# Design review: a minibinder against a DUF1858 domain-containing protein

The starting design was an 81-residue minibinder that laid its first helix across a mostly helical face of the target, a DUF1858 domain-containing protein from a Candidatus Pacearchaeota archaeon. All structures and effects on binding described here were computed, not measured.

Target sequence: MVGKLITKDTILMEAIEKYPGIAVVLTGYGLHCVGCHFSNMDTIKSGAKIHGLSDEEIEFMLKDVNKIALESVKNKKLDE

Starting design: SRRLERDIRLLLTQLEVLLRIARRRRNRRLVFDAYARAIERVAERHGMSPYQIMALIFRRISDDEIREFFLEFVRSYARRQ

In silico complex, binder last:
């Protein structure tokens, strides 16, 4: 349960910049992050709501993106 | 190399996550498109073909359900050419 690197209030585009590997997960949930119409101020929650995700789906998505972010941190030699 | 190995491990974790998403949502096309782009990015980074990356992923899959999902993806990818 440890390692909440990304929360519902994290700025969406900042999360993708820091953890590029989460883009595949976000796209899987219907958030097309590359070329997306998100503003620089959209959070994970606000971006997900724009695409019709329920609060429950947002929680699943947060767990999934954090799994990817944690794997990325464990695997990289500190380019972040 | 260690960098390639790390990239393959990340692709495996992404595959596991995408299987869960595909079970919850009914649109496998979105999931497969997203995974194809991730694989192609790693392939480009390392000067390899996407199919070489897929072979490296396949070797590391131990779970039958994940393996079948991955094979479904590979068939989908091959049809697109």
């Amino acid at each position: 349960m440890v390692g909440k690197l990304i929360t519902k209030d994290t700025i969406l585009m900042e999360a993708i910049e820091k953890y590029p590997g989460i883009a595949v997960v976000l796209t899987g949930y219907g958030l097309h992050c590359v070329g997306c119409h998100f503003s620089n101020m959209d959070t994970i929650k606000s971006g997900a709501k724009i695409h019709g995700l329920s609060d429950e789906e947002i929680e699943f998505m947060l767990k999934d993106v954090n799994k990817i972010a944690l794997e990325s941190v464990k695997n990289k030699k500190l380019d972040e | 190399s260690r960098r390639l190995e790390r990239d393959i491990r990340l692709l495996l974790t992404q595959l596991e996550v995408l299987l869960r998403i595909a079970r919850r949502r009914r649109n496998r096309r979105l999931v497969f498109d997203a995974y194809a782009r991730a694989i192609e990015r790693v392939a480009e980074r390392h000067g390899m073909s996407p199919y070489q990356i897929m072979a490296l992923i396949f070797r590391r899959i131990s779970d039958d359900e994940i393996r079948e999902f991955f094979l479904e993806f590979v068939r989908s990818y091959a049809r697109r050419q």

Early in helix 1, the binder's Arg6 and Leu10 rested on the target's Asn75 and Glu71. Midway, binder residues Gln14, Val17 and Leu18 covered a nonpolar patch formed by the target's Val24, Val25 and Ile68. Farther along, the binder's Arg20 and Arg24 paired with target Asp64, and its Arg25 with target Glu57. Each trial was compared with the reference, the best design up to that point.

## The central patch and its flanks

With V17F, the design was predicted to bind far worse. The binder's Val17 had nestled against the target's Val25, Asp64 and Ile68, and the variant could not be placed reliably. An aromatic ring was probably too bulky for that space.

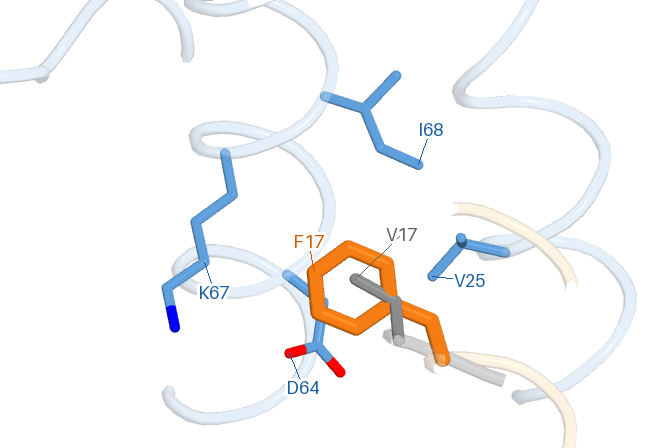
V17F is shown with the old side chain in gray, the new one in orange, and the target's Val25, Asp64, Lys67 and Ile68 in blue. In every panel, a dashed line is a polar contact in that particular model; the discussion ignores those that don't recur across predictions.

R24K was predicted to bind worse. Late in helix 1, the arginine had hydrogen-bonded to target Tyr29, leaned on Phe60 and formed a salt bridge with Asp64. The lysine's placement was uncertain. It kept the charge, but presumably could not replace a flat guanidinium group able to engage several partners.

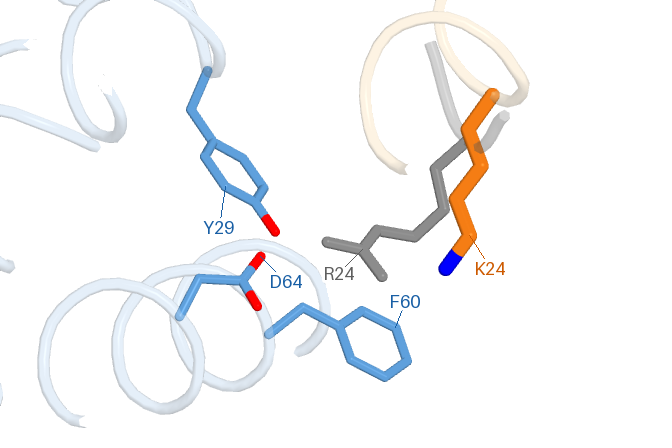
R24K appears beside the target's Tyr29, Phe60 and Asp64.

Predicted binding also worsened with L10Y. The leucine had lain against target Glu71, and no dependable pose emerged with tyrosine, whose rigid ring may have fitted poorly against the target helix.

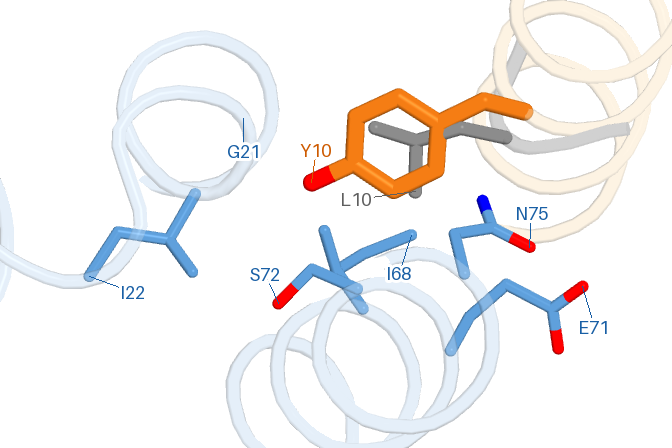
L10Y is drawn with target residues including Ile68, Glu71, Ser72 and Asn75.

A38G, in helix 2, left predicted binding about the same and was not kept. The alanine had only grazed target Val24, and glycine made no consistent contact, so the methyl group apparently contributed little.

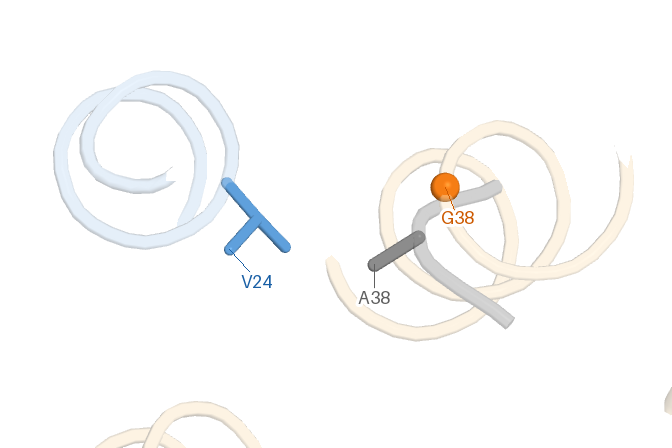
A38G is shown near the target's Val24.

## Around the target's Asp64 and Tyr29

The R20Y variant was predicted to bind far worse. The binder's Arg20 had formed a salt bridge with target Asp64, while also lying near the target's positively charged Lys67. Tyrosine gave no trustworthy pose, suggesting that the lost attraction outweighed any relief from repulsion.

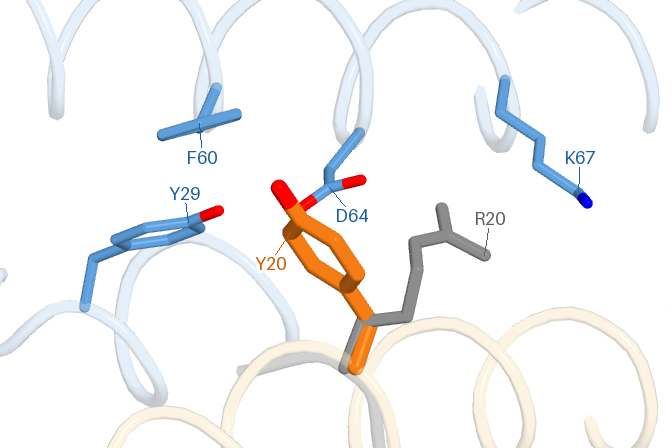
R20Y is overlaid on the earlier design's pose, with the target's Tyr29, Phe60, Asp64 and Lys67.

R20I likewise made predicted binding far worse. Isoleucine could not preserve the bridge to target Asp64, and its contacts remained unresolved. That both an aromatic and an aliphatic replacement fared badly pointed to a need for the charge.

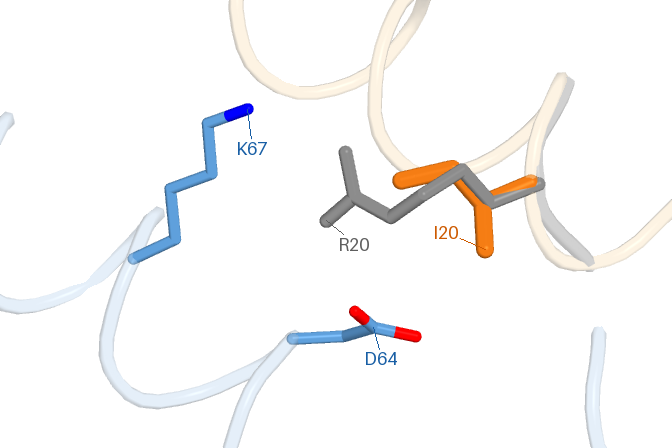
R20I appears with the target's Asp64 and Lys67.

For I21L, the prediction was worse binding. The binder's Ile21 had sat against the target's Val25, Gly28 and Tyr29, whereas the leucine variant had no clear placement. Since the two side chains are equally large, the position of the branch probably mattered.

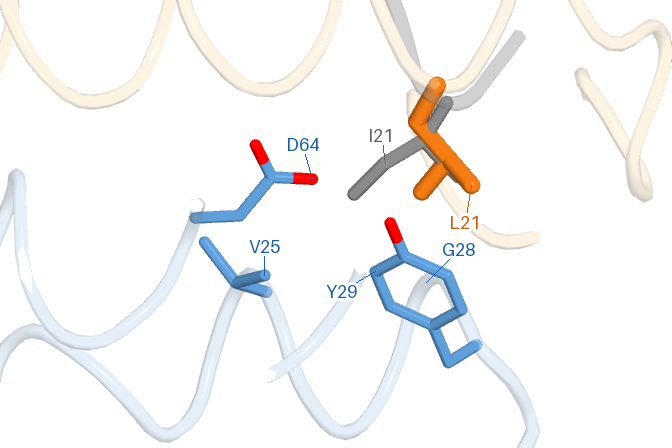
I21L is drawn among the target's Val25, Gly28, Tyr29 and Asp64.

R25Q was predicted to bind worse as well. The arginine had rested on target Tyr29, hydrogen-bonded to its backbone and paired with target Glu57. Neutral glutamine could not form that salt bridge, a plausible cause, though the variant's pose was uncertain.

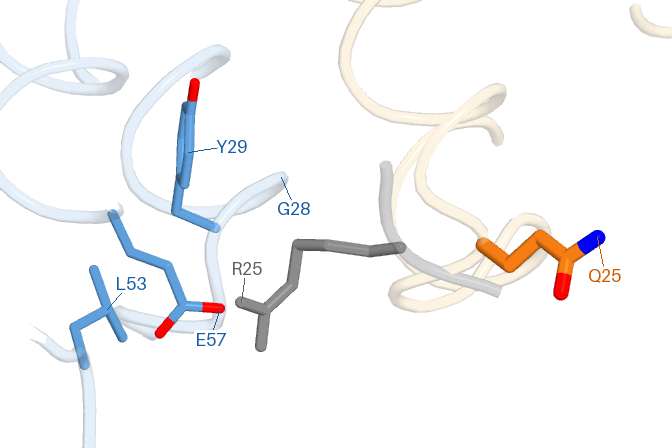
R25Q is shown with the target's Gly28, Tyr29, Leu53 and Glu57.

## Toward the two ends of helix 1

With L10M, the design was predicted to bind better, and it became the reference. Where leucine had touched only target Glu71, methionine also reached the target's Ile68 and Ser72. Its flexible, unbranched chain seemed to follow a surface that suited neither leucine nor tyrosine as well.

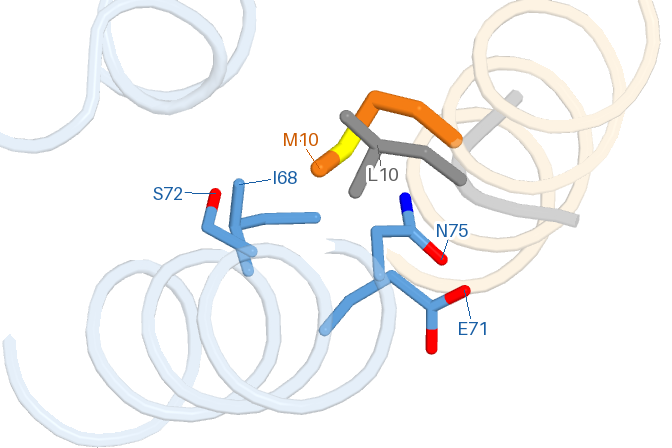
L10M appears alongside the target's Ile68, Glu71, Ser72 and Asn75.

Repeated on this reference, R25Q was again predicted to bind worse. Glutamine stayed against target Tyr29 but lacked both the hydrogen bond to its backbone and the salt bridge to target Glu57. Packing alone was apparently insufficient here.

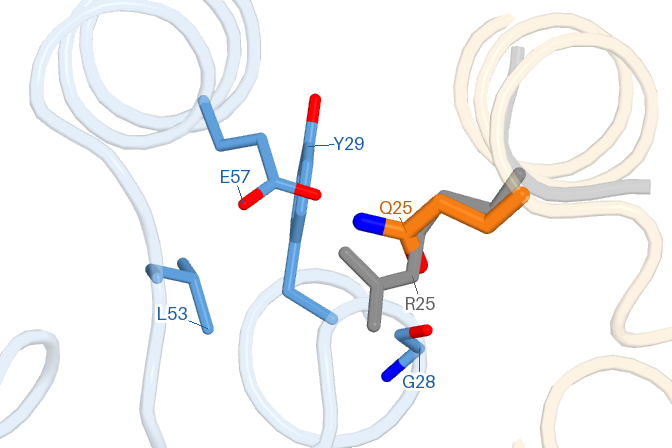
R25Q is drawn beside the target's Gly28, Tyr29, Leu53 and Glu57.

R2Y made no appreciable difference to predicted binding and was not carried forward. At the start of helix 1, arginine had brushed the target's Leu78 and Asp79. Tyrosine settled on Leu78, a contact perhaps too peripheral to matter.

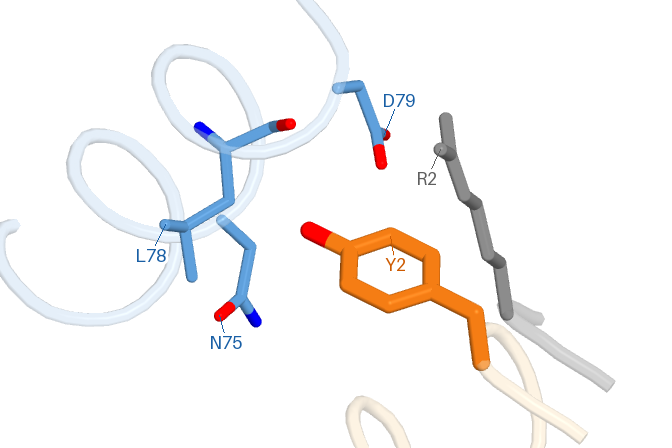
R2Y is shown near the target's Asn75, Leu78 and Asp79.

## The nonpolar face and its rims

Q14Y was predicted to bind better and joined Met10 in the reference. Tyrosine kept glutamine's contacts with the target's Val24 and Ile68, and lay against target Gly21 instead of hydrogen-bonding to its backbone. The ring plausibly covered this nonpolar surface more fully. Elsewhere, binder Arg9 gained a salt bridge to target Asp79, while the binder's Met10, Glu16 and Val17 lost their respective interactions with the target's Ile68, Lys67 and Val25.

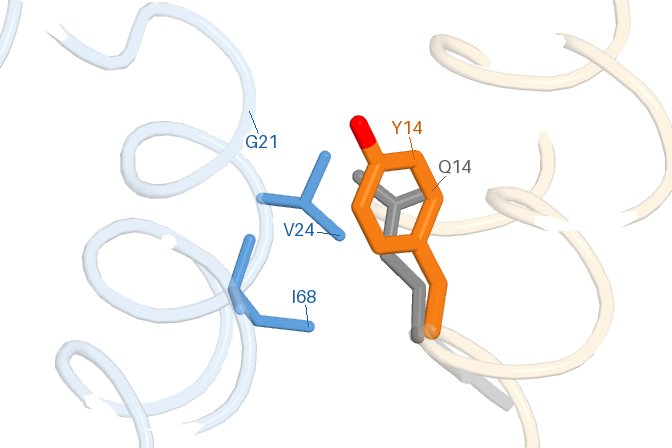
Q14Y appears with the target's Gly21, Val24 and Ile68.

Far worse binding was predicted for R6Q. The binder's Arg6 had lain along the target's Asn75 and Asp79, forming a salt bridge with the latter. The glutamine variant could not be positioned with confidence, so this reference may have depended on that charge pair.

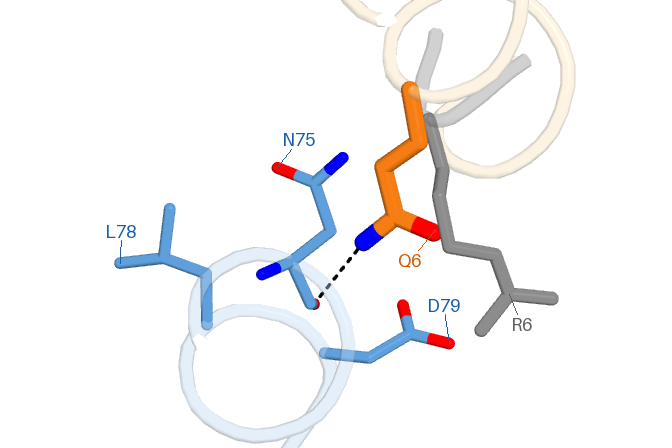
R6Q is drawn with the target's Asn75, Leu78 and Asp79.

The helix 2 substitution L30A was predicted to bind worse. Leucine had only skimmed the target's Thr27, Gly28 and Gly30, and alanine rested on Gly28, which did not explain the decline. Binder Met10 gained contact with target Asn75, but binder Arg9 lost its bridge to target Asp79, possibly the costlier change.

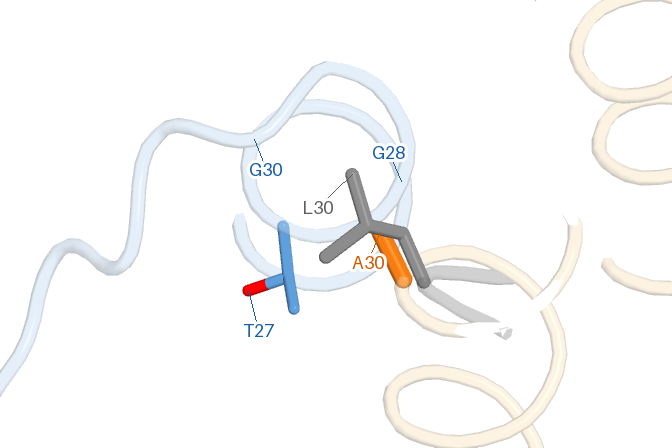
L30A is shown beside the target's Thr27, Gly28 and Gly30.

I21Q made predicted binding far worse. In this reference the isoleucine had leaned on target Tyr29, and glutamine yielded no reliable arrangement. Together with I21L, this suggested a position sensitive to both shape and polarity.

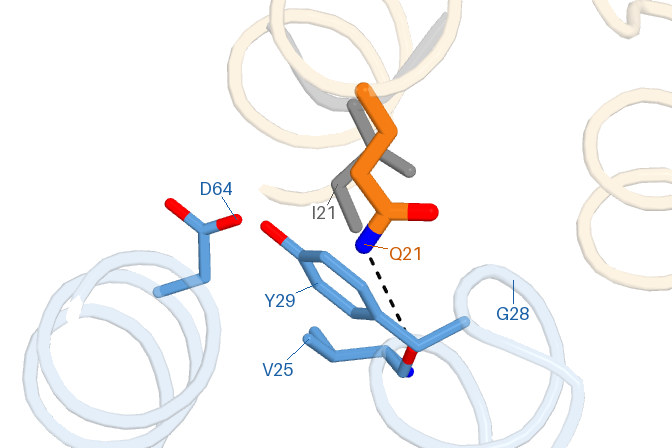
I21Q appears among the target's Val25, Gly28, Tyr29 and Asp64.

## Along the target from Asp64 to Asp79

The T13A variant was predicted to bind better and became the reference. Threonine had touched the target's Ile68 and Glu71, while alanine touched only Glu71. However, binder Arg6 gained a backbone hydrogen bond to target Asn75, binder Met10 reached that same residue, and binder Val17 recovered target Val25. The smaller, helix-favoring alanine may have let the whole helix seat more comfortably.

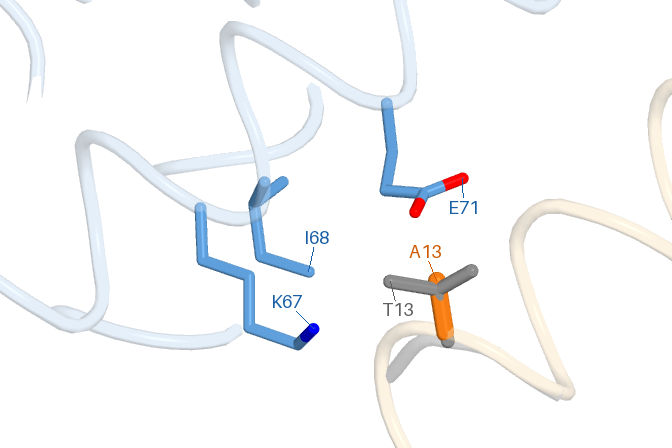
T13A is drawn with the target's Lys67, Ile68 and Glu71.

On this reference, R6Q was predicted to bind about equally well, and it was not retained. Glutamine preserved the backbone hydrogen bond to target Asn75 and the contacts with Asn75 and Asp79, adding a hydrogen bond to Asp79. The binder's Arg6 no longer formed a salt bridge here, which could explain why its charge had become dispensable.

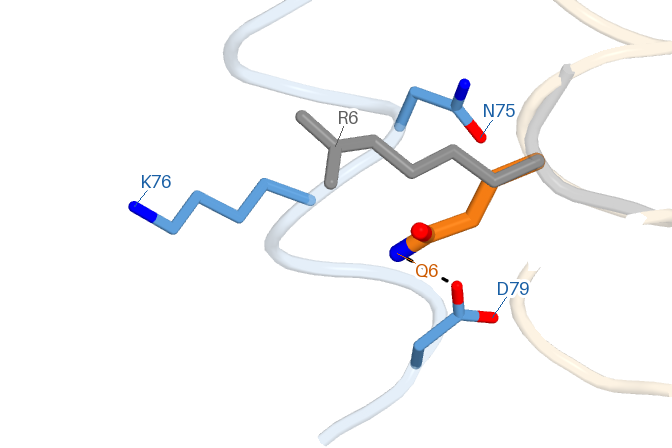
R6Q is shown alongside the target's Asn75, Lys76 and Asp79.

With V17I, predicted binding was worse. Isoleucine met the same target residues as valine: Val25, Asp64, Lys67 and Ile68. Binder Tyr14 gained a hydrogen bond to the backbone of target Gly21, but the binder's Arg6 backbone bond and Met10 contact with target Asn75 disappeared, and its Leu18 left target Val24. As with phenylalanine, extra bulk probably disturbed how the helix sat.

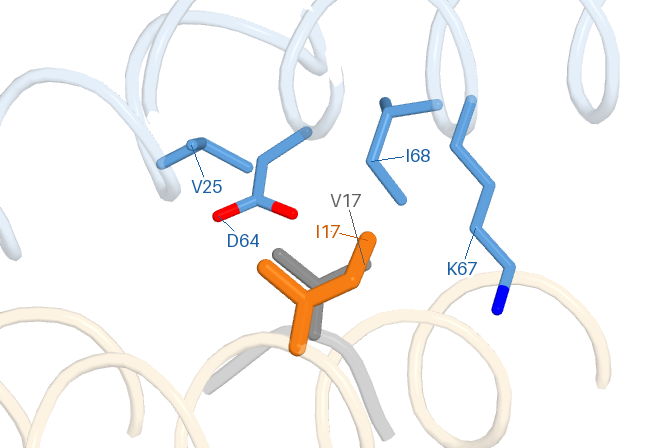
V17I appears with the target's Val25, Asp64, Lys67 and Ile68.

## The whole interface

The best design carried L10M+T13A+Q14Y. It was predicted to bind far better than the starting design, with a confidently modelled interface.

Final design: SRRLERDIRMLLAYLEVLLRIARRRRNRRLVFDAYARAIERVAERHGMSPYQIMALIFRRISDDEIREFFLEFVRSYARRQ

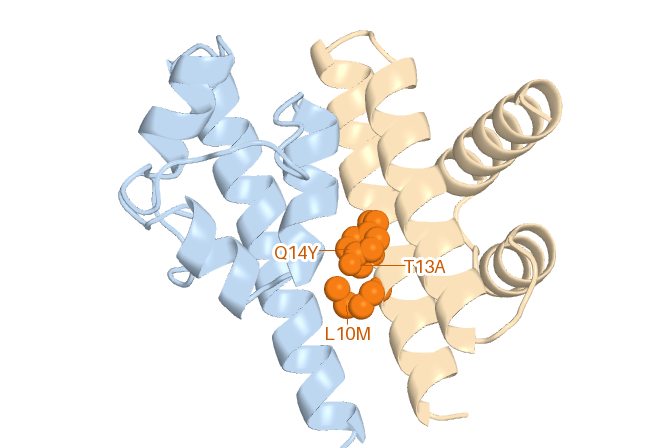
The final complex is shown with the target in pale blue, the binder in pale orange and the side chains that differ from the start as orange spheres.

The predictions favored a helix fitted closely to the target's Val24, Val25 and Ile68 and the adjoining helical surface. On the binder, that meant flexible methionine at 10, small alanine at 13, aromatic tyrosine at 14 and nothing larger than valine at 17. They also favored isoleucine at 21 against target Tyr29, and arginines at 20, 24 and 25 facing the target's Asp64 and Glu57. Near target Asp79, the binder's Arg9 supplied a salt bridge, while position 6 tolerated glutamine only once Ala13 was present.

The substitutions tried at binder positions 2 and 38 mattered little. The predictions argued against tyrosine at 10, added bulk at 17, altered branching or polarity at 21, trimming Leu30, and replacing the arginines late in helix 1, even with lysine at 24.